# A minibinder on the strands and loop of a bacterial thioesterase domain

The starting design is an 85-residue minibinder that lays its second and third helices, plus a short loop, against a bacterial thioesterase domain-containing protein. Every structure and binding outcome here is a computational prediction, and none comes from an experiment.

Target sequence: MIWKQEFTLEGIQQICQNTLVDHLDIVFTDFGDNYLEATMPVDHRTVQPARLLHGGASVALAETIGSVASQLCIPNIETHMAVGVEINANHLRSATRGRVSGRATPLRIGRKLHIWEIRITDEKERLICVSRLTIAVVQRS

Starting design: DPDINKEFSLDKFISVMKEFFEELIAKDPDLTDEDFEDFALFARLDAGGEPTLSYSEVRFLFDVFVLFFDPNGEVTFEMAIEALN

In silico complex, binder last:
């Protein structure tokens, strides 16, 4: 089990009120011993001009899941926090409706560095996007 | 800047940064060799399997090194580039 903090999906959701997460209607839906999941709609909030899911919206979902997961893996959150360093993404399939689901799983959880893989799938579990997120664990200012 | 078009060895970059890291670890008891191994893993993943780095990739990885290990800026980018040349 990778988590160093106790949490609930409802608690995570409350922290995200009135943020980009709320604006994109990102909803945290599940977690296990080594993963965190959330969904995001494919609609007027998240599509690009051709009405396909915007690649940037997929990246926002990926960054969100990985960053929240990283924060939950930090034992000393009073003095340290997760900060995004780099994210990359491969966009493999279009989505036009419904919701997409992202699952973050760890590639590396070091003391100063976390690396996550985020896989985003459509409602038929077809792969939409694969992303890798690198997080620095830094002292709070 | 003549270095902007140069390619740099990834292995040499990691070796040079390790030498700087050893000086930092002497001053910060919280740092460990595993911390640097994690940075080196990230650098290799960022390089995507290529044995060389562009100037901008060296700059980026150096900035990440500073973020992780050297918040006071004791190692400068100029020092790193000079050691790579």
């Amino acid at each position: 089990m990778i988590w160093k903090q106790e949490f609930t999906l409802e608690g995570i959701q409350q922290i995200c009120q009135n943020t980009l997460v709320d604006h994109l209607d990102i909803v945290f839906t599940d977690f296990g011993d080594n993963y965190l999941e959330a969904t995001m709609p494919v609609d007027h909030r998240t599509v690009q001009p051709a009405r396909l899911l915007h690649g940037g919206a997929s990246v926002a979902l990926a960054e969100t899941i990985g960053s929240v997961a990283s924060q939950l893996c930090i034992p000393n959150i009073e003095t340290h926090m997760a900060v995004g360093v780099e994210i990359n993404a491969n966009h493999l399939r279009s989505a036009t409706r419904g919701r997409v689901s992202g699952r973050a799983t760890p590639l590396r959880i070091g003391r100063k560095l976390h690396i996550w893989e985020i896989r985003i799938t459509d409602e038929k579990e077809r792969l939409i996007c694969v992303s890798r997120l690198t997080i620095a664990v830094v002292q709070r200012s | 800047d003549p270095d902007i078009n140069k390619e740099f060895s990834l292995d040499k970059f990691i070796s040079v940064m390790k030498e700087f890291f050893e000086e930092l670890i002497a001053k910060d008891p919280d740092l460990t060799d595993e911390d640097f191994e994690d940075f080196a893993l990230f650098a290799r993943l960022d390089a995507g399997g290529e044995p060389t780095l562009s100037y901008s990739e060296v700059r980026f990885l150096f900035d990440v090194f500073v973020l992780f290990f050297d918040p006071n800026g004791e190692v400068t980018f100029e020092m790193a580039i000079e050691a790579l040349n």

Binder helix 2 runs past the target's Arg108, Leu113, Thr134 and Arg132, while helix 3 covers target residues Val85, Leu113, Ala136 and Val138. The binder's loop meets a positively charged target loop carrying Arg111 and Lys112. Each trial makes one replacement in the working design, the best version so far, and is judged against it.

## Helix 2 and the neighboring loops

Q: Is Phe39→Glu likely to hurt the interaction?

A: Yes, predicted binding is far worse. In binder helix 2, Phe39 only grazes the target's Leu113, yet with glutamate the binder cannot be placed reliably. So slight a contact does not explain the loss. Perhaps the ring supports the binder's own fold.

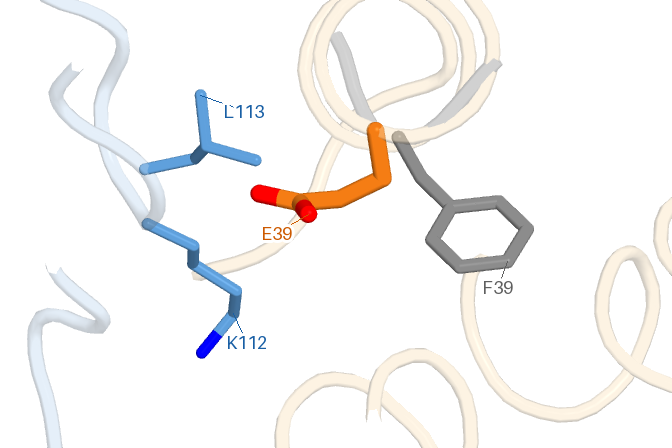
Phe39→Glu overlaid on the earlier pose near target Lys112 and Leu113, with the old side chain gray, the new one orange and target residues blue. Dashes in these pictures mark polar contacts in a single prediction; the text follows the consensus of the predictions, so the two can differ.

Q: Should I expect Leu41→Phe to boost binding?

A: No, expect about the same. Leu41, in helix 2, rests against the target's Arg108. Phenylalanine keeps that contact and reaches target Ile115, as does the binder's Phe42, but the added packing brings no clear benefit. Leucine stays.

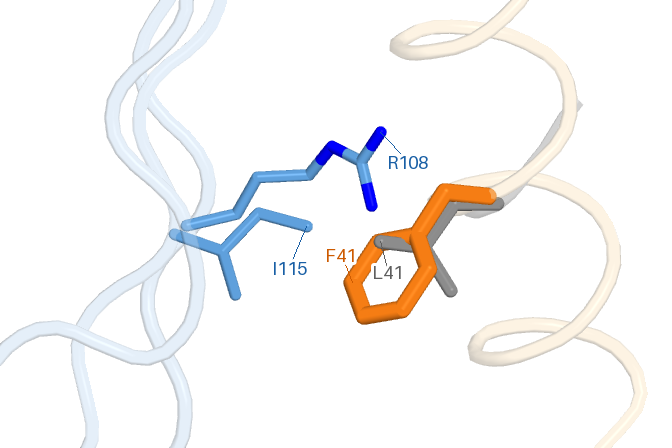
Leu41→Phe beside target Arg108 and Ile115.

Q: Would skipping Leu31→Gln mean missing a better binder?

A: No, it is predicted to bind about equally well. Both side chains lie against the target's Lys112 from the binder's loop, suggesting that this spot need not be strictly hydrophobic. The working design is unchanged.

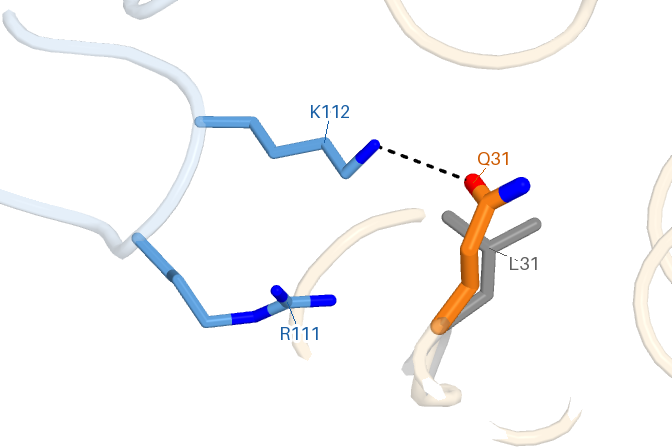
Leu31→Gln beside target Arg111 and Lys112.

Q: What is the binding outcome of Phe69→Trp?

A: A predicted reduction. Phe69, in helix 3, leans on the target's Lys112, whose long hydrocarbon stem can support a ring. With tryptophan, no dependable binding arrangement emerges, possibly because the double ring is too bulky.

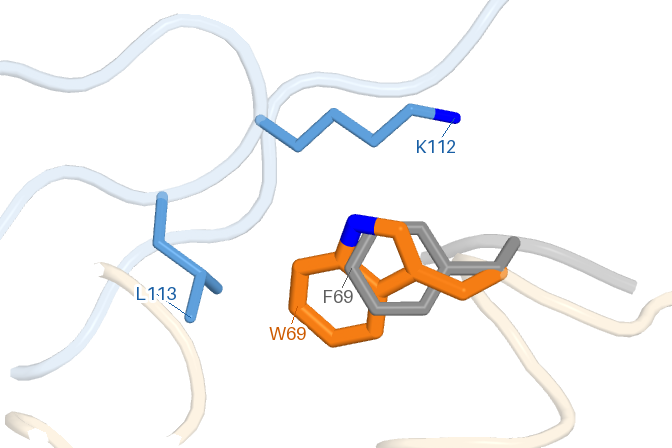
Phe69→Trp beside target Lys112 and Leu113.

## The helices over the target's strands

Q: Which way does affinity move with Phe42→Leu?

A: Upward, in the prediction, and Leu42 joins the working design. This helix 2 position trades contacts with target Leu113 and Thr134 for one with Ile115. Salt bridges also form from binder Asp30 to target Lys112 and from binder Asp46 to target Arg132. The smaller side chain may let the binder settle where those charges can pair.

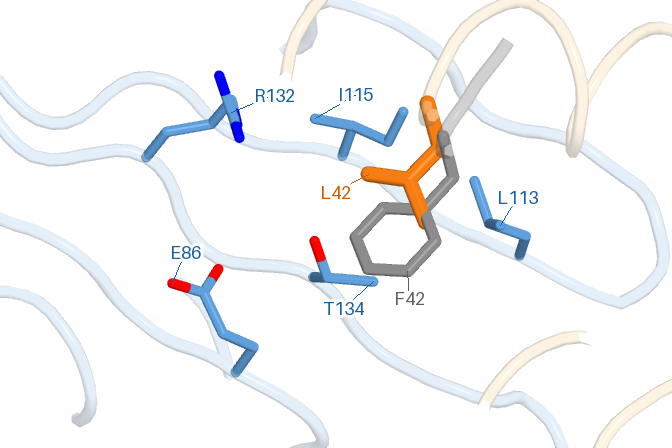
Phe42→Leu among target Glu86, Leu113, Ile115, Arg132 and Thr134.

Q: Is Phe68→Asp likely to weaken the interaction?

A: Yes, the computed loss is large. From helix 3, Phe68 covers the target's Leu113 and Ala136, whereas aspartate leaves the binder's placement uncertain. Burying a charge on this nonpolar patch probably costs it its surrounding water and offers little in return.

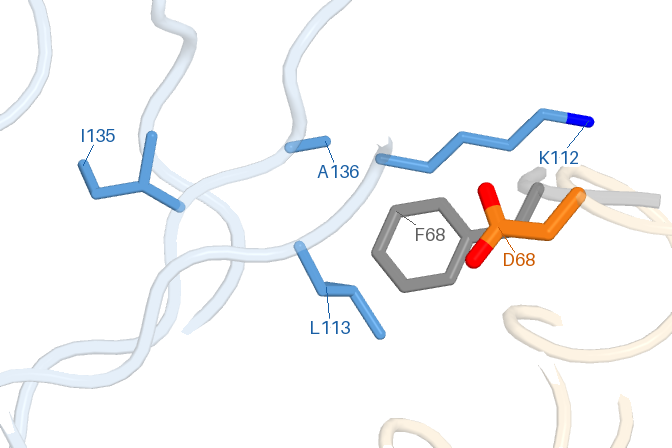
Phe68→Asp near target Lys112, Leu113, Ile135 and Ala136.

Q: With Leu42 in place, should I expect Leu41→Phe to boost binding?

A: Yes, a boost is predicted, and Phe41 is carried forward. Where leucine touches target Arg108, the ring spans Leu107, Arg108 and Ile115. Binder Asp38 gives up its packing against Arg108, and binder Leu45 its backbone hydrogen bond to target Arg132. The same replacement is neutral beside Phe42, so the smaller neighbor may give the ring room to fit.

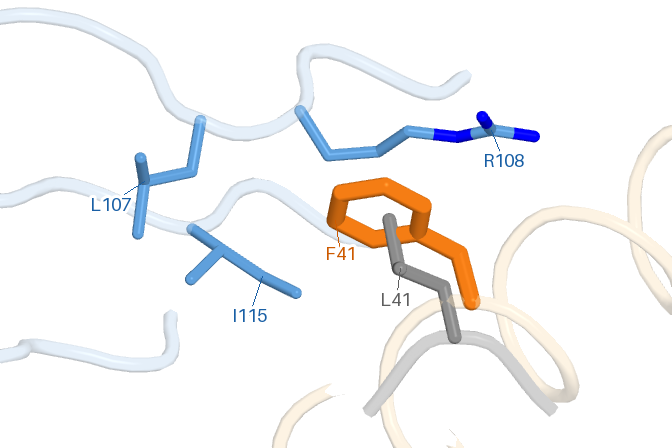
Leu41→Phe beside target Leu107, Arg108 and Ile115.

Q: Would leaving out Phe68→Leu mean missing a better binder?

A: Yes, predicted binding is far better, and Leu68 enters the working design. Leucine retains the contacts with target Leu113 and Ala136 and adds Lys112. Along helix 3, the binder's Phe60, Leu67 and Phe69 pick up target Val85, Ala136 and Lys112, respectively. A more compact hydrophobic side chain seems to seat the whole helix better.

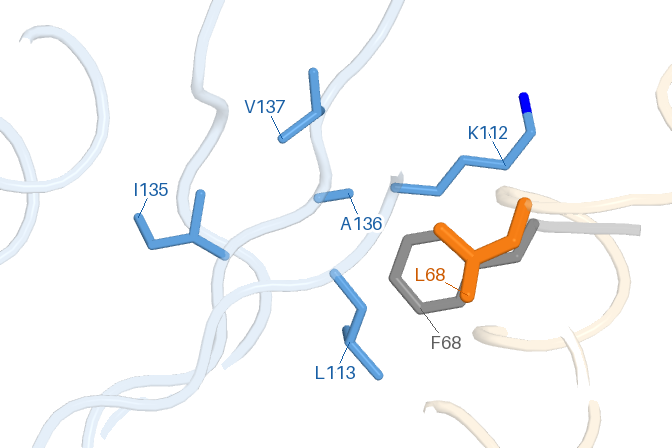
Phe68→Leu among target Lys112, Leu113, Ile135, Ala136 and Val137.

Q: What does Leu68→Trp do to binding?

A: It brings a steep predicted reduction. Leucine's fit against target Lys112, Leu113 and Ala136 gives way to a complex with no trustworthy arrangement. Since leucine also beats phenylalanine here, limited space is a likely reason.

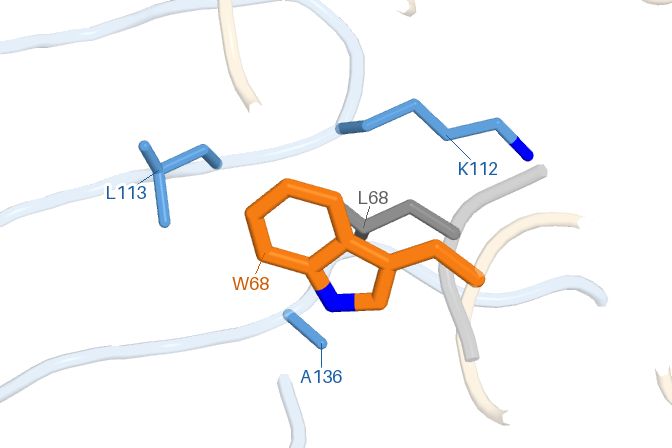
Leu68→Trp beside target Lys112, Leu113 and Ala136.

## Around the target's Lys112 and Arg132

Q: In which direction does Leu31→Phe move affinity?

A: Downward, as modelled. The ring still touches target Lys112, but the neighboring binder residue Asp30 loses its salt bridge to that lysine. Given that glutamine is tolerated, the trouble may be a bulky, rigid group disturbing the loop.

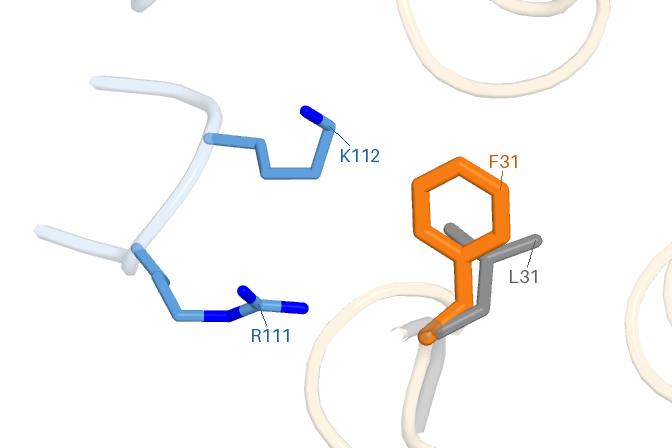
Leu31→Phe beside target Arg111 and Lys112.

Q: Is Asp46→Gln likely to hurt the interaction?

A: No, predicted binding holds about steady. The salt bridge from this helix 2 position to target Arg132 becomes a hydrogen bond, and binder Phe60 loses touch with target Val85. A neutral polar partner appears sufficient for the arginine, though the working design keeps aspartate.

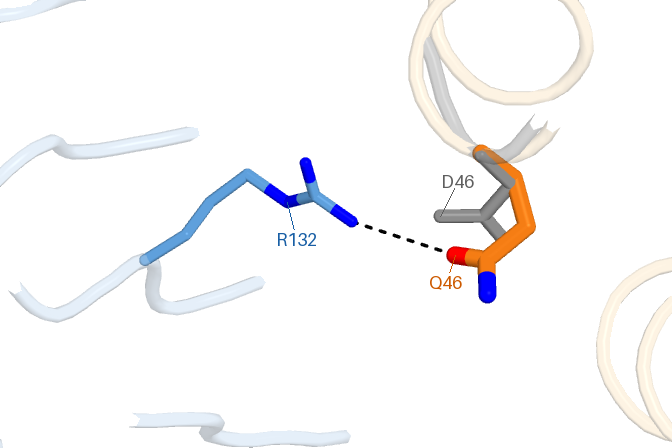
Asp46→Gln beside target Arg132.

Q: Should I expect stronger binding from Leu45→Asp?

A: No, expect a decline. Leu45, in helix 2, nestles against the target's Ile115 and Arg132. Aspartate instead makes a salt bridge to Arg132, while binder Asp46 loses its own. In effect, the design appears to give up hydrophobic packing merely to move a charge pair.

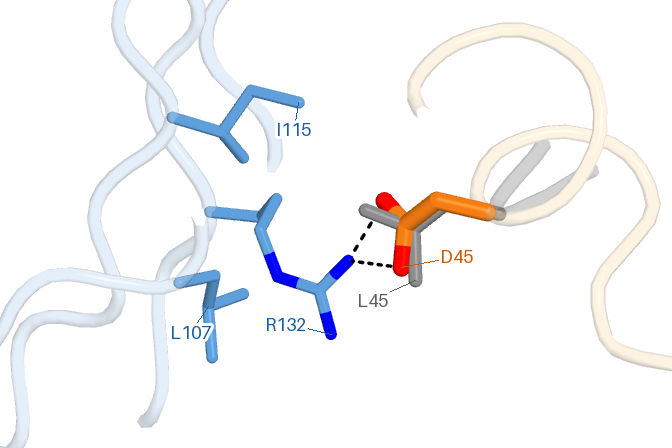
Leu45→Asp near target Leu107, Ile115 and Arg132.

Q: Would passing over Phe69→Ile mean missing a better binder?

A: No, computed binding declines. Phenylalanine lies against target Lys112, but isoleucine makes no consistent contact with the target, and binder Leu31 also comes away from that lysine. With tryptophan unfavorable too, a single flat ring may have the best reach and shape.

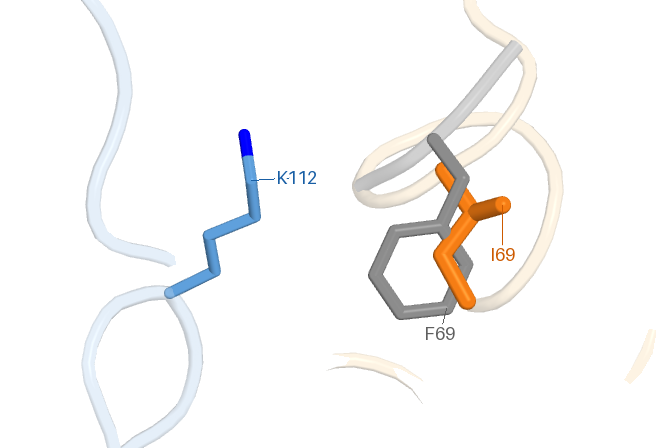
Phe69→Ile beside target Lys112.

## Around the target's Arg108 and Leu113

Q: What is the binding outcome of Phe41→Met?

A: A modelled reduction. Methionine keeps target Arg108 but misses Leu107 and Ile115. Binder Asp38 regains its packing against Arg108, and binder Leu45 swaps its packing against target Arg132 for a backbone hydrogen bond. Neither seems to make up for the ring's broad coverage.

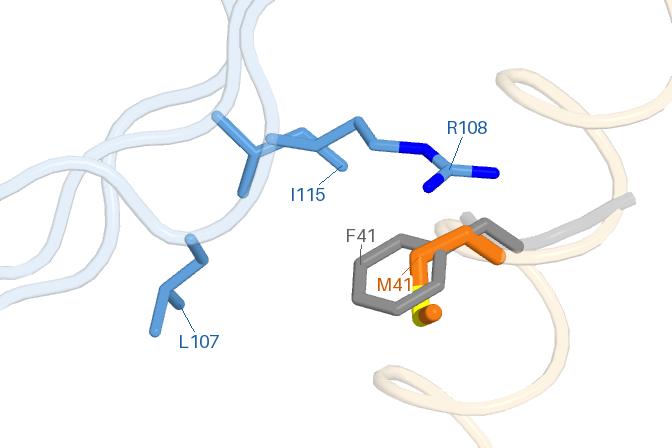
Phe41→Met beside target Leu107, Arg108 and Ile115.

Q: Which way does affinity go with Leu68→Pro?

A: Down, by prediction. Proline holds on to target Lys112 and Leu113 but loses Ala136. Binder Val64 gains a contact with Leu113 as binder Leu42 loses it, and binder Phe60 leaves target Val85. Proline's short reach and tendency to distort helices could both contribute.

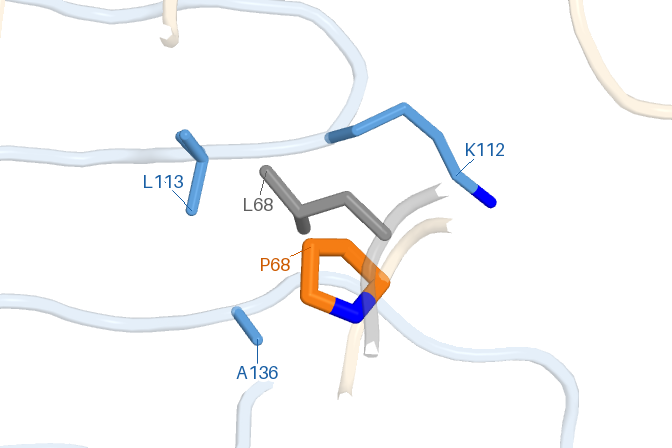
Leu68→Pro beside target Lys112, Leu113 and Ala136.

Q: Is Leu45→Gln likely to harm the interaction?

A: Yes, weaker binding is predicted. Leucine's packing against target Ile115 and Arg132 disappears, leaving a backbone hydrogen bond to the arginine. Together with the aspartate result, this suggests that position 45 needs a nonpolar side chain.

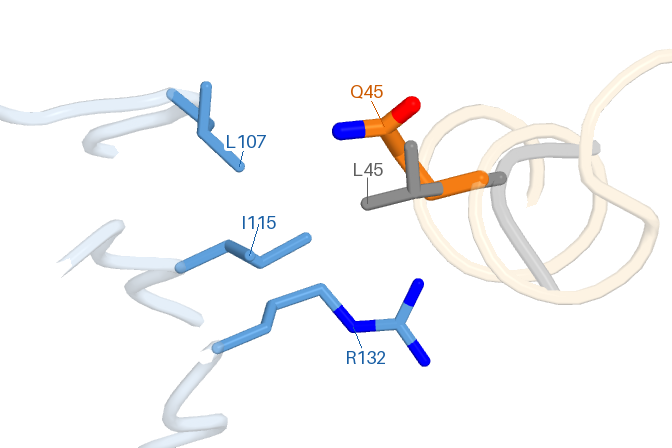
Leu45→Gln near target Leu107, Ile115 and Arg132.

Q: Should I expect Phe41→Gln to improve binding?

A: No, expect it to fall. Like methionine, glutamine touches target Arg108 without the ring's contacts to Leu107 and Ile115. Binder Leu45 picks up Leu107 but stops packing against target Arg132. A slender polar side chain is probably a poor cover for this largely hydrophobic surface.

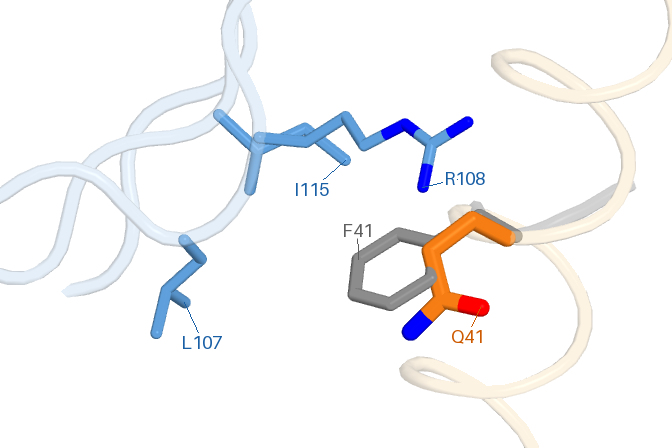
Phe41→Gln beside target Leu107, Arg108 and Ile115.

Q: Would skipping Asp38→Gly mean missing a better binder?

A: No, predicted binding drops sharply. Asp38, in helix 2, forms a salt bridge with target Arg108, whereas glycine only brushes Arg108 and Leu113. Binder Glu34 pairs with the arginine instead, without rescuing the result. The location of the bridge may matter, and glycine may also loosen the helix.

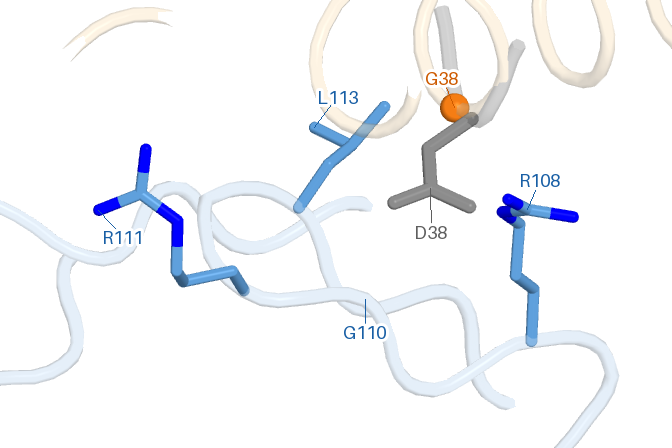
Asp38→Gly near target Arg108, Gly110, Arg111 and Leu113.

## The whole interface

The best design overall carries Leu41→Phe/Phe42→Leu/Phe68→Leu. It is predicted to bind far better than the starting design, and its interface is modelled with confidence.

Final design: DPDINKEFSLDKFISVMKEFFEELIAKDPDLTDEDFEDFAFLARLDAGGEPTLSYSEVRFLFDVFVLLFDPNGEVTFEMAIEALN

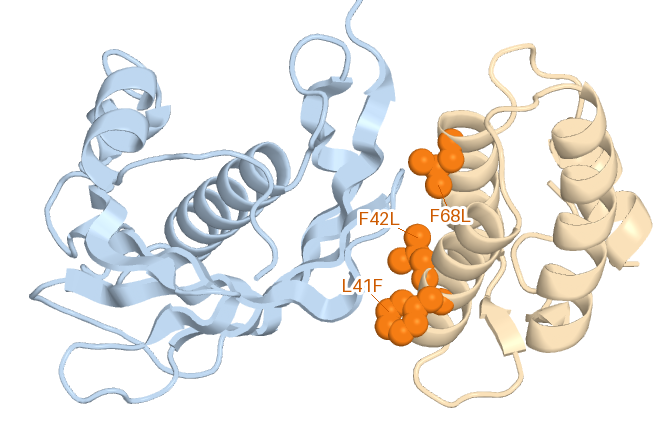
The final complex, with the target pale blue, the binder pale orange and the side chains from Leu41→Phe/Phe42→Leu/Phe68→Leu as orange spheres.

The predictions favor hydrophobic side chains of carefully matched size. On binder helix 2, that means an aromatic ring at 41 over target Leu107, Arg108 and Ile115, paired with leucine at 42, and another leucine at 45 against target Ile115 and Arg132. On helix 3, it means leucine at 68 over target Lys112, Leu113 and Ala136, with phenylalanine at 69 along the lysine.

Around this center, acidic residues meet the target's positive charges: binder Asp30 and Asp35 at the loop bearing Arg111 and Lys112, binder Asp38 at Arg108, and binder Asp46 at Arg132. Glutamine is tolerated at binder positions 31 and 46, while the predictions favor keeping Asp38 and Phe39, each tested against only one alternative. They argue against tryptophan at 68 or 69, aspartate or proline at 68, a bulky ring at 31, polar side chains at 45, and giving up the ring at 41 or 69.